Substitutions in an antibody Fv against an Ada DNA repair metal-binding domain

The target was an Ada DNA repair metal-binding domain-containing protein from Alphaproteobacteria.

Target sequence: MCDDDTRWRAIETCDVKAAGTFVYGRDADRIYHSPICRTRPERDGVRFFDTPEAARQQGFRPCKDCYPDQAAWLAGASRWM

Starting Fv, numbered sequentially along each chain: VH: QVQLVQSGAELKKPGSSVKVSCKASGYTFTRYFMNWVKQAPGQGLEWIGRILPEDGDTHYNQDFKDKATLTVDKSTNTAYMELSSLRSEDTAVYYCARRNLIFLVDWGQGTLVTVSS VL: DIQMTQSPSTLSASVGDRVTITCKASENTRTPLSWYQQKPGKAPKLLIYGNSELYTGVPSRFSGSGSGTDFTLTISSLQPDDFATYYCGQLYDGSITFGQGTKVEVK

This is the structural model for those sequences.
Amino acid sequence: MCDDDTRWRAIETCDVKAAGTFVYGRDADRIYHSPICRTRPERDGVRFFDTPEAARQQGFRPCKDCYPDQAAWLAGASRWM
Amino acid sequence: QVQLVQSGAELKKPGSSVKVSCKASGYTFTRYFMNWVKQAPGQGLEWIGRILPEDGDTHYNQDFKDKATLTVDKSTNTAYMELSSLRSEDTAVYYCARRNLIFLVDWGQGTLVTVSS
Amino acid sequence: DIQMTQSPSTLSASVGDRVTITCKASENTRTPLSWYQQKPGKAPKLLIYGNSELYTGVPSRFSGSGSGTDFTLTISSLQPDDFATYYCGQLYDGSITFGQGTKVEVK
């Protein structure tokens, strides 16, 4: 959960347990997503953020499909919500 | 604890309209999509649409885009669904449901709307 | 739009039986699937999310499996409280689609 390779694997596998532990975005559109979002990004274009607030501070906006700020209960330990 | 409390049953005539309410408590109302689901008698679940209370953004099942209108009142933490031009096939129980991520995690008790001549 | 097809539509079973319900999506949406339980006169309740994760308070006799287009809900030993209708559901492109439901009834 704490390094970028682990986070990338969670995106690749659509791991529901990773929801609420990080968000990711792409500089091309500046939209951040939950790891379980339908979006299939290229690894090279992905930035990782520990929290939705960190992503917003970098000018990213939440994806309206997955709306990643909502993940508080899924992880059981999400601290951002 | 999250609660979604819906308005009471409605008996309506064809051609009229109805507005069903869903009052939310126990969570930050503006941060979660509110969804509406139809269940006709003896039938399965059919998703109508959803609204994000924060900005009023809506998305509808194409089958309901000319039937249902979703709104919210942020001051009362209440979501509304209005059904227009009621017909007998609109007879159903209607549920509101809160979405967390991509899952419908909390459901209202349902509102029976009956349309009869 | 996707189609979710459940099998069987109705299932007669006795307490203690192993019950298996399937849900087939018309295409791979790459999004996790949910299962809902609904008892007569009651609202549906979330049972399983993320294909296989039990929601809070759900007994361990329930399990979910599958990926891609083929998903399964299993009740390892059916209890009286489990006679209900079960729906699969999935978010795709901003919309939610449900299977048509599987009624589990007493034999």

All structures and effects on binding were predicted by computer rather than measured.

1. Heavy F103W/V105Y enlarged two CDR-H3 residues, of which F103 lay against target V16, I36 and L74, and V105 against target W73. The mutant was expected to be a weaker binder than the parent sequence. It could not be placed reliably, perhaps because one or both larger side chains crowded this hydrophobic surface.

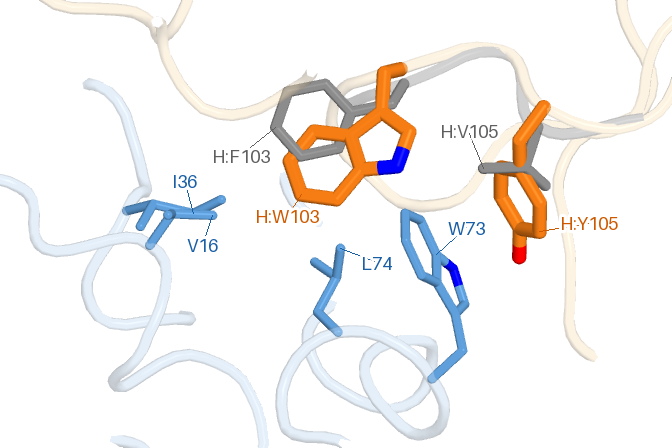
Heavy F103W/V105Y is overlaid on the parent pose near target V16, I36, W73 and L74, with old side chains gray, new ones orange and target residues blue. Dashes in these pictures mark polar contacts in a single prediction; the text goes by what most predictions agree on, which may be fewer bonds.

2. Heavy R99Y was combined with light P32Y/Y92V. Heavy R99 had hydrogen-bonded to the target D65 backbone, light P32 had touched target C14, and light Y92 had both contacted and hydrogen-bonded to target R38. A weaker binder was predicted. With no dependable pose, the cost could not be traced to one substitution.

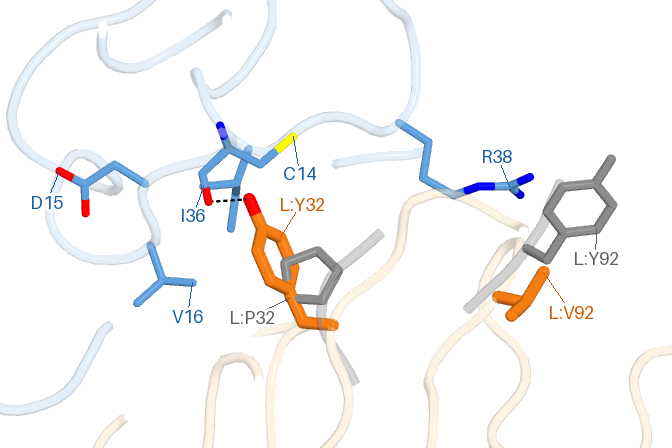
Light P32Y/Y92V is shown with target C14, V16, I36 and R38.

3. Heavy R31K changed a CDR-H1 residue whose backbone hydrogen-bonded to target Q70. Expected binding stayed about the same. Lysine kept that bond, which needed no particular side chain, and also kept the positive charge.

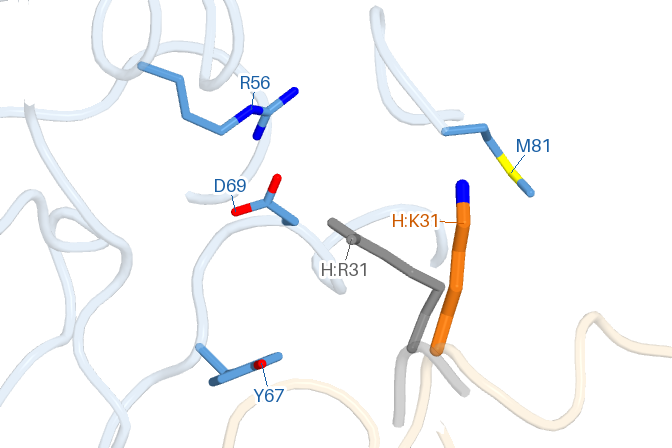
Heavy R31K is shown with target Y67, D69 and M81.

4. Heavy R99Q replaced the CDR-H3 arginine bonded to the target D65 backbone. The mutant was expected to bind about as well as the parent sequence. Glutamine only grazed target Y67 and Q70, while the hydrogen bond from heavy E54 to target Y67 and the salt bridge from heavy D55 to target K64 disappeared. These polar contacts apparently contributed little overall.

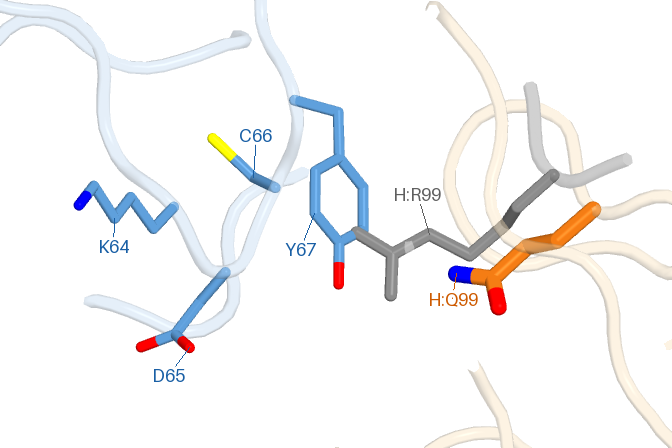
Heavy R99Q is shown with target K64, D65 and Y67.

5. Light P32L altered the CDR-L1 proline resting on target C14. This mutant was expected to be a stronger binder and became the parent sequence. Leucine kept C14 and also reached target V16 and I36, suggesting that a longer aliphatic side chain covered this hydrophobic patch more fully.

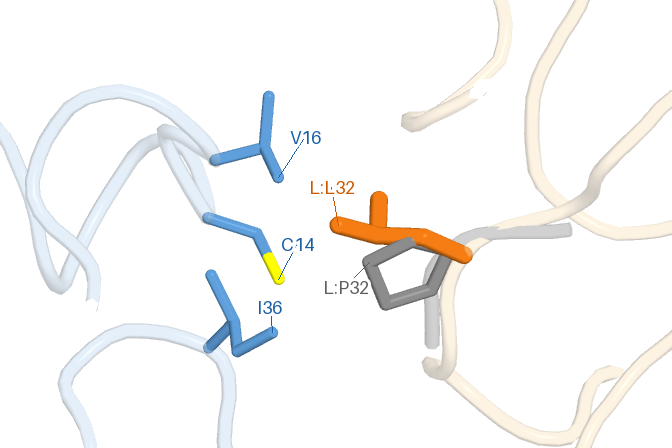
Light P32L is shown with target C14, V16 and I36.

6. Light R30G/L32H replaced that leucine along with R30, which lay against the like-charged target R40. The prediction was for a much weaker binder, with no trustworthy pose. A polar ring may have suited the hydrophobic patch poorly, although glycine could also have loosened the loop.

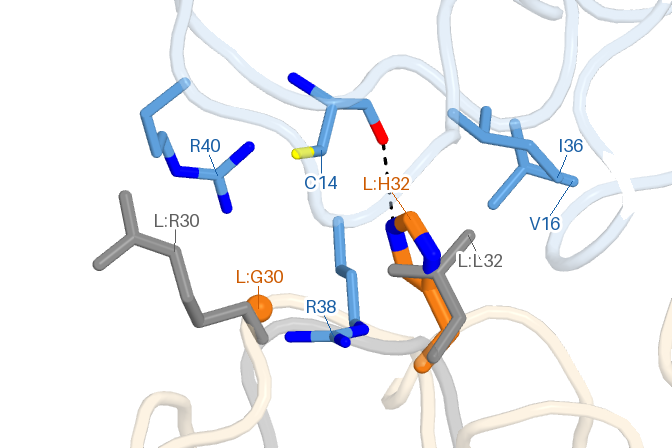
Light R30G/L32H is shown with target C14, V16, I36, R38 and R40.

7. Heavy R99Q was joined with light R30Y/Y55F. In the current parent sequence, heavy R99 only brushed target Y67, light R30 lay on target R40, and light Y55 in CDR-L2 had no lasting contact. Little change in binding was expected. Light Y30 contacted target C14 and R40, and light T31 bonded to the C14 backbone, but light L32 lost target V16. Gains and losses may have cancelled.

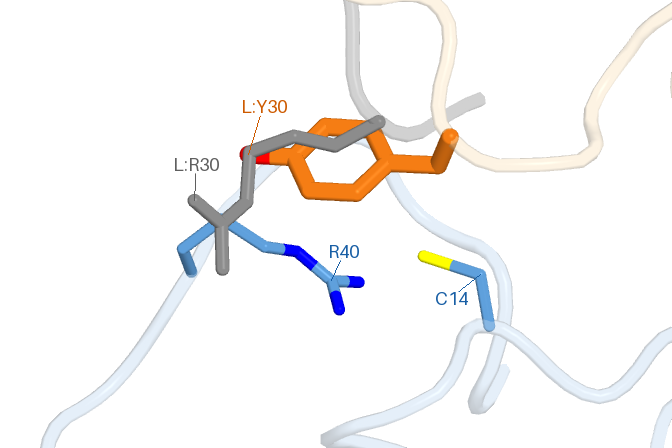
Light R30Y is shown with target C14 and R40, the parent overlaid on the new pose.

8. Heavy R99Q was tried alone on the parent sequence carrying light L32, where the arginine just reached target Y67. The mutant was expected to be neither a stronger nor a weaker binder. Glutamine skimmed target Q70, and a shifted pose brought light R30 onto target C14 and light E53 onto target K17. The arginine again seemed dispensable.

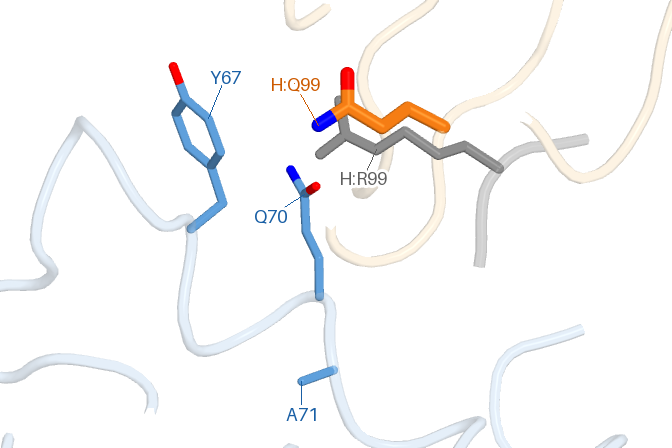
Heavy R99Q is shown with target Y67, Q70 and A71.

9. Heavy F33R came with light R30L/G50L. Heavy F33 had rested on target Y67, light R30 on target R40, and light G50 had grazed target V16. A far weaker binder was expected, and no reliable pose emerged. Losing the aromatic contact or crowding V16 were both plausible causes.

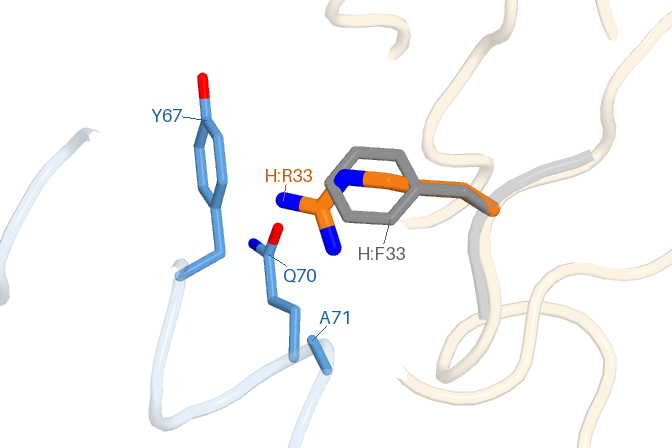
Heavy F33R is overlaid on the parent pose near target Y67, Q70 and A71.

10. Heavy R99Q/N100D was combined with light G94H in CDR-L3. Heavy R99 had brushed target Y67, heavy N100 had lain against target L74, and light G94 had lacked a consistent contact. Expected to be a stronger binder, this mutant became the parent sequence. The pose shifted, placing heavy D100 on target A72 and light H94 marginally against target K64 and D65. Since R99Q alone had been neutral, the gain probably involved one or both of the other substitutions.

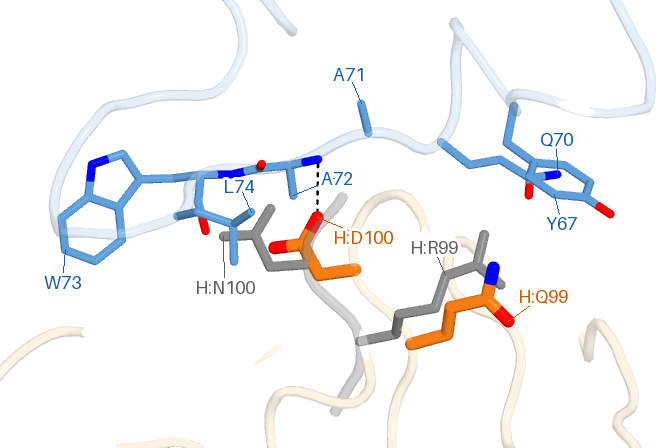
Heavy R99Q/N100D is shown with target Y67, A72, W73 and L74.

11. Heavy R31W/L52T and light H94L changed three residues with slight contacts: heavy R31 with target D69 and Q70, heavy L52 in CDR-H2 with Q70, and light H94 with target K64 and D65. The mutant was expected to be a weaker binder. In a shifted pose, heavy W31 met target R79, heavy T52 had no stable contact, and light L94 grazed D65. New hydrogen bonds formed elsewhere, so the contacts did not readily explain the decline.

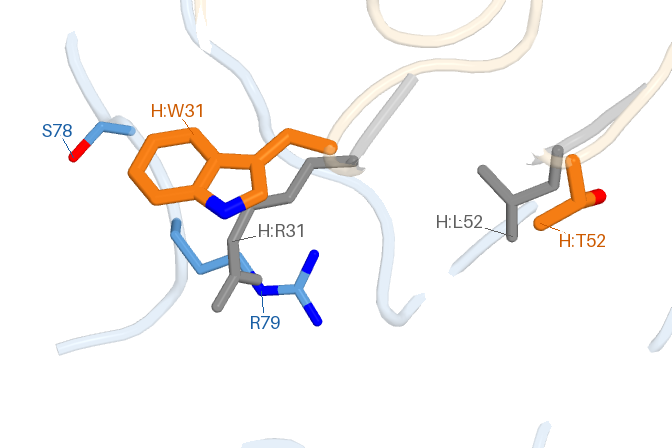
Heavy R31W/L52T is shown with target S78 and R79, the parent overlaid on the new pose.

12. Heavy V105I added a methyl group to a residue lying against target L74. A weaker binder was predicted. Yet isoleucine touched both target W73 and L74, and light D93 gained a salt bridge with target R38. The contacts offered no explanation, though this and the earlier tyrosine mutant hinted at limited room.

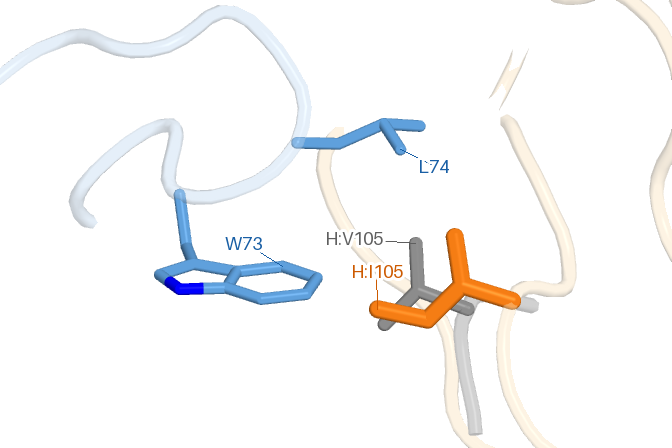
Heavy V105I is shown with target W73 and L74.

13. Heavy L52I was paired with light R30G, the leucine having grazed target Q70 and the arginine having lain on target R40. The pair was expected to make a weaker binder. Isoleucine held no contact, and glycine only brushed target C14 and R38. Lost packing may have outweighed any relief of charge repulsion.

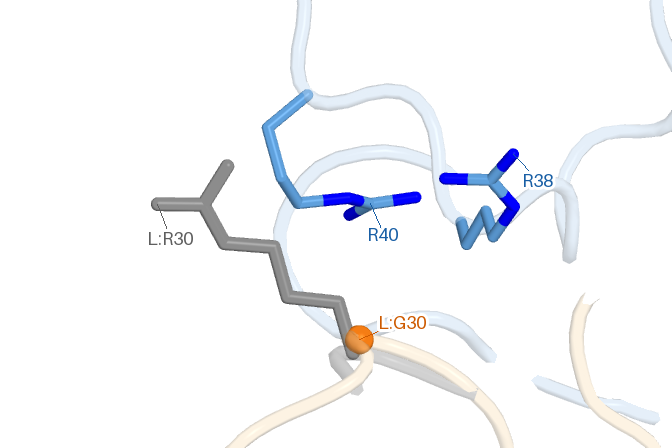
Light R30G is shown with target R38 and R40.

14. Heavy L101P was combined with light Y49F/G50D. Heavy L101 had contacted target A19, I36 and L74, framework residue light Y49 had covered target V16 and L74, and light G50 had grazed V16. This mutant was expected to be a much weaker binder and had no credible pose. Proline may have distorted CDR-H3, or aspartate may have put a charge against hydrophobic surface.

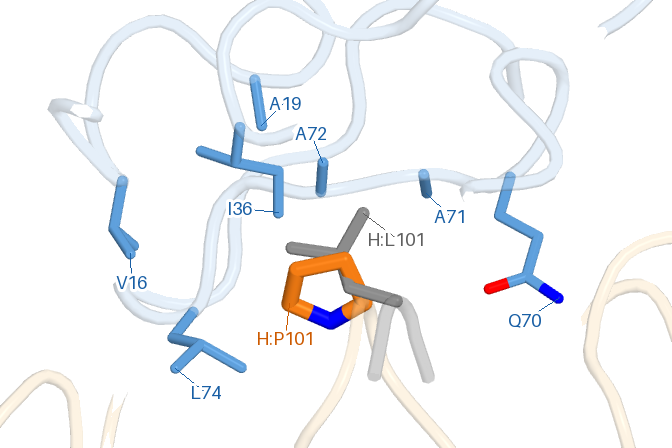
Heavy L101P is shown with target A19, I36 and L74.

15. Heavy D100Y and light R30S replaced residues resting on target A72 and R40, respectively. The expectation was a weaker binder. The pose moved, with heavy Y100 against target A71 and W80, and light S30 against target R38 and R40. The bulky ring may have displaced CDR-H3, although the serine's effect was not separated.

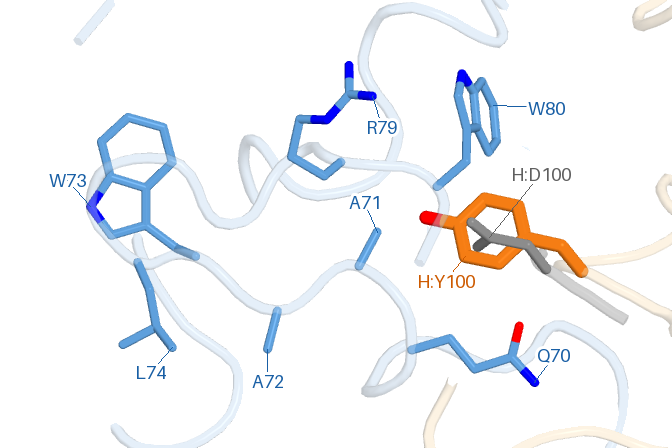
Heavy D100Y is shown with target A71, A72 and W80.

16. Heavy Y32S and light Y55H replaced two tyrosines with marginal contacts, the first to target Q70 and A71 and the second to target L74. The mutant was expected to be a much stronger binder and became the parent sequence. Both new residues stayed marginal, but heavy R31 gained a backbone-to-backbone hydrogen bond with target A71 and a contact with target M81, while heavy H59 reached target Y67. One or both smaller side chains may have let neighboring residues settle closer.

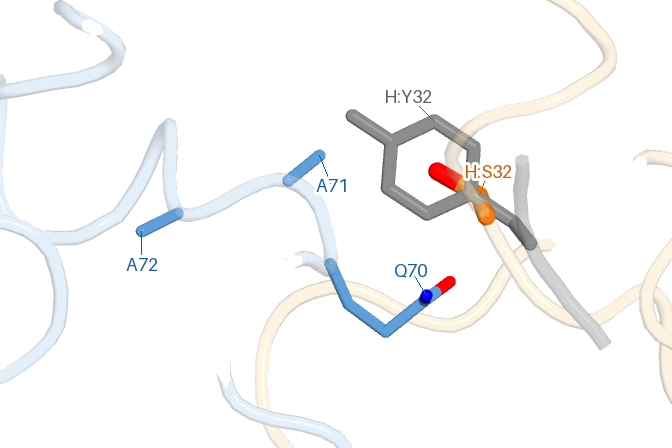
Heavy Y32S is shown with target Q70, A71 and A72.

The best design carried heavy Y32S/R99Q/N100D and light P32L/Y55H/G94H, and was expected to be a much stronger binder than the starting Fv.

Final Fv: VH: QVQLVQSGAELKKPGSSVKVSCKASGYTFTRSFMNWVKQAPGQGLEWIGRILPEDGDTHYNQDFKDKATLTVDKSTNTAYMELSSLRSEDTAVYYCARQDLIFLVDWGQGTLVTVSS VL: DIQMTQSPSTLSASVGDRVTITCKASENTRTLLSWYQQKPGKAPKLLIYGNSELHTGVPSRFSGSGSGTDFTLTISSLQPDDFATYYCGQLYDHSITFGQGTKVEVK

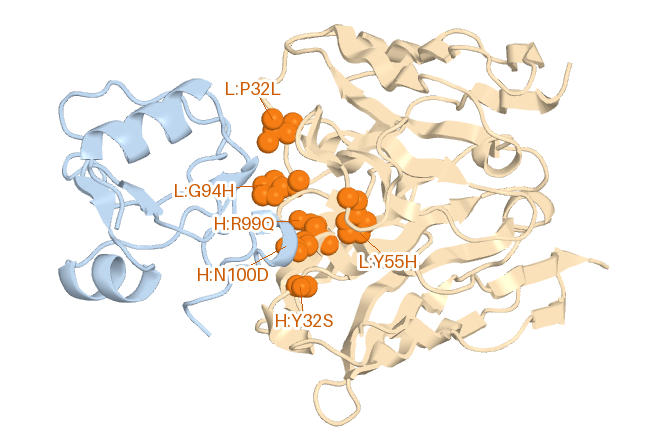
The final complex is shown with the target pale blue, the binder pale orange and the substituted side chains as orange spheres.

The predictions favored hydrophobic coverage of target C14, V16, I36 and L74. Leucine at light 32 was the only substitution to improve predicted binding on its own, and heavy F103, heavy V105 and light Y49 completed that coverage. Target Y67 formed a second site, surrounded by heavy F33, L52 and H59 and hydrogen-bonded by heavy D57.

Along the target backbone from A71 to L74, the preferred model used polar contacts. Heavy D100 hydrogen-bonded to the backbone of A72, W73 and L74, where a short acidic side chain plausibly suited the start of a helix, and the backbones of heavy R31 and L101 bonded to A71. At the edges, light E53 formed a salt bridge with target K17, and light Y92 lay against target R38. Serine at heavy 32 and histidine at light 55 were favored as a pair, while heavy 99 tolerated glutamine.

The predictions argued against enlarging heavy V105. With less certainty, because the substitutions came in groups, they also disfavored bulky rings at heavy 100, tryptophan at heavy 103, arginine at heavy 33, proline at heavy 101, aromatic side chains at light 32 and replacements for light G50. No mutant that removed the like charge at light R30 was expected to be a stronger binder, and extra contacts alone did not guarantee a predicted gain.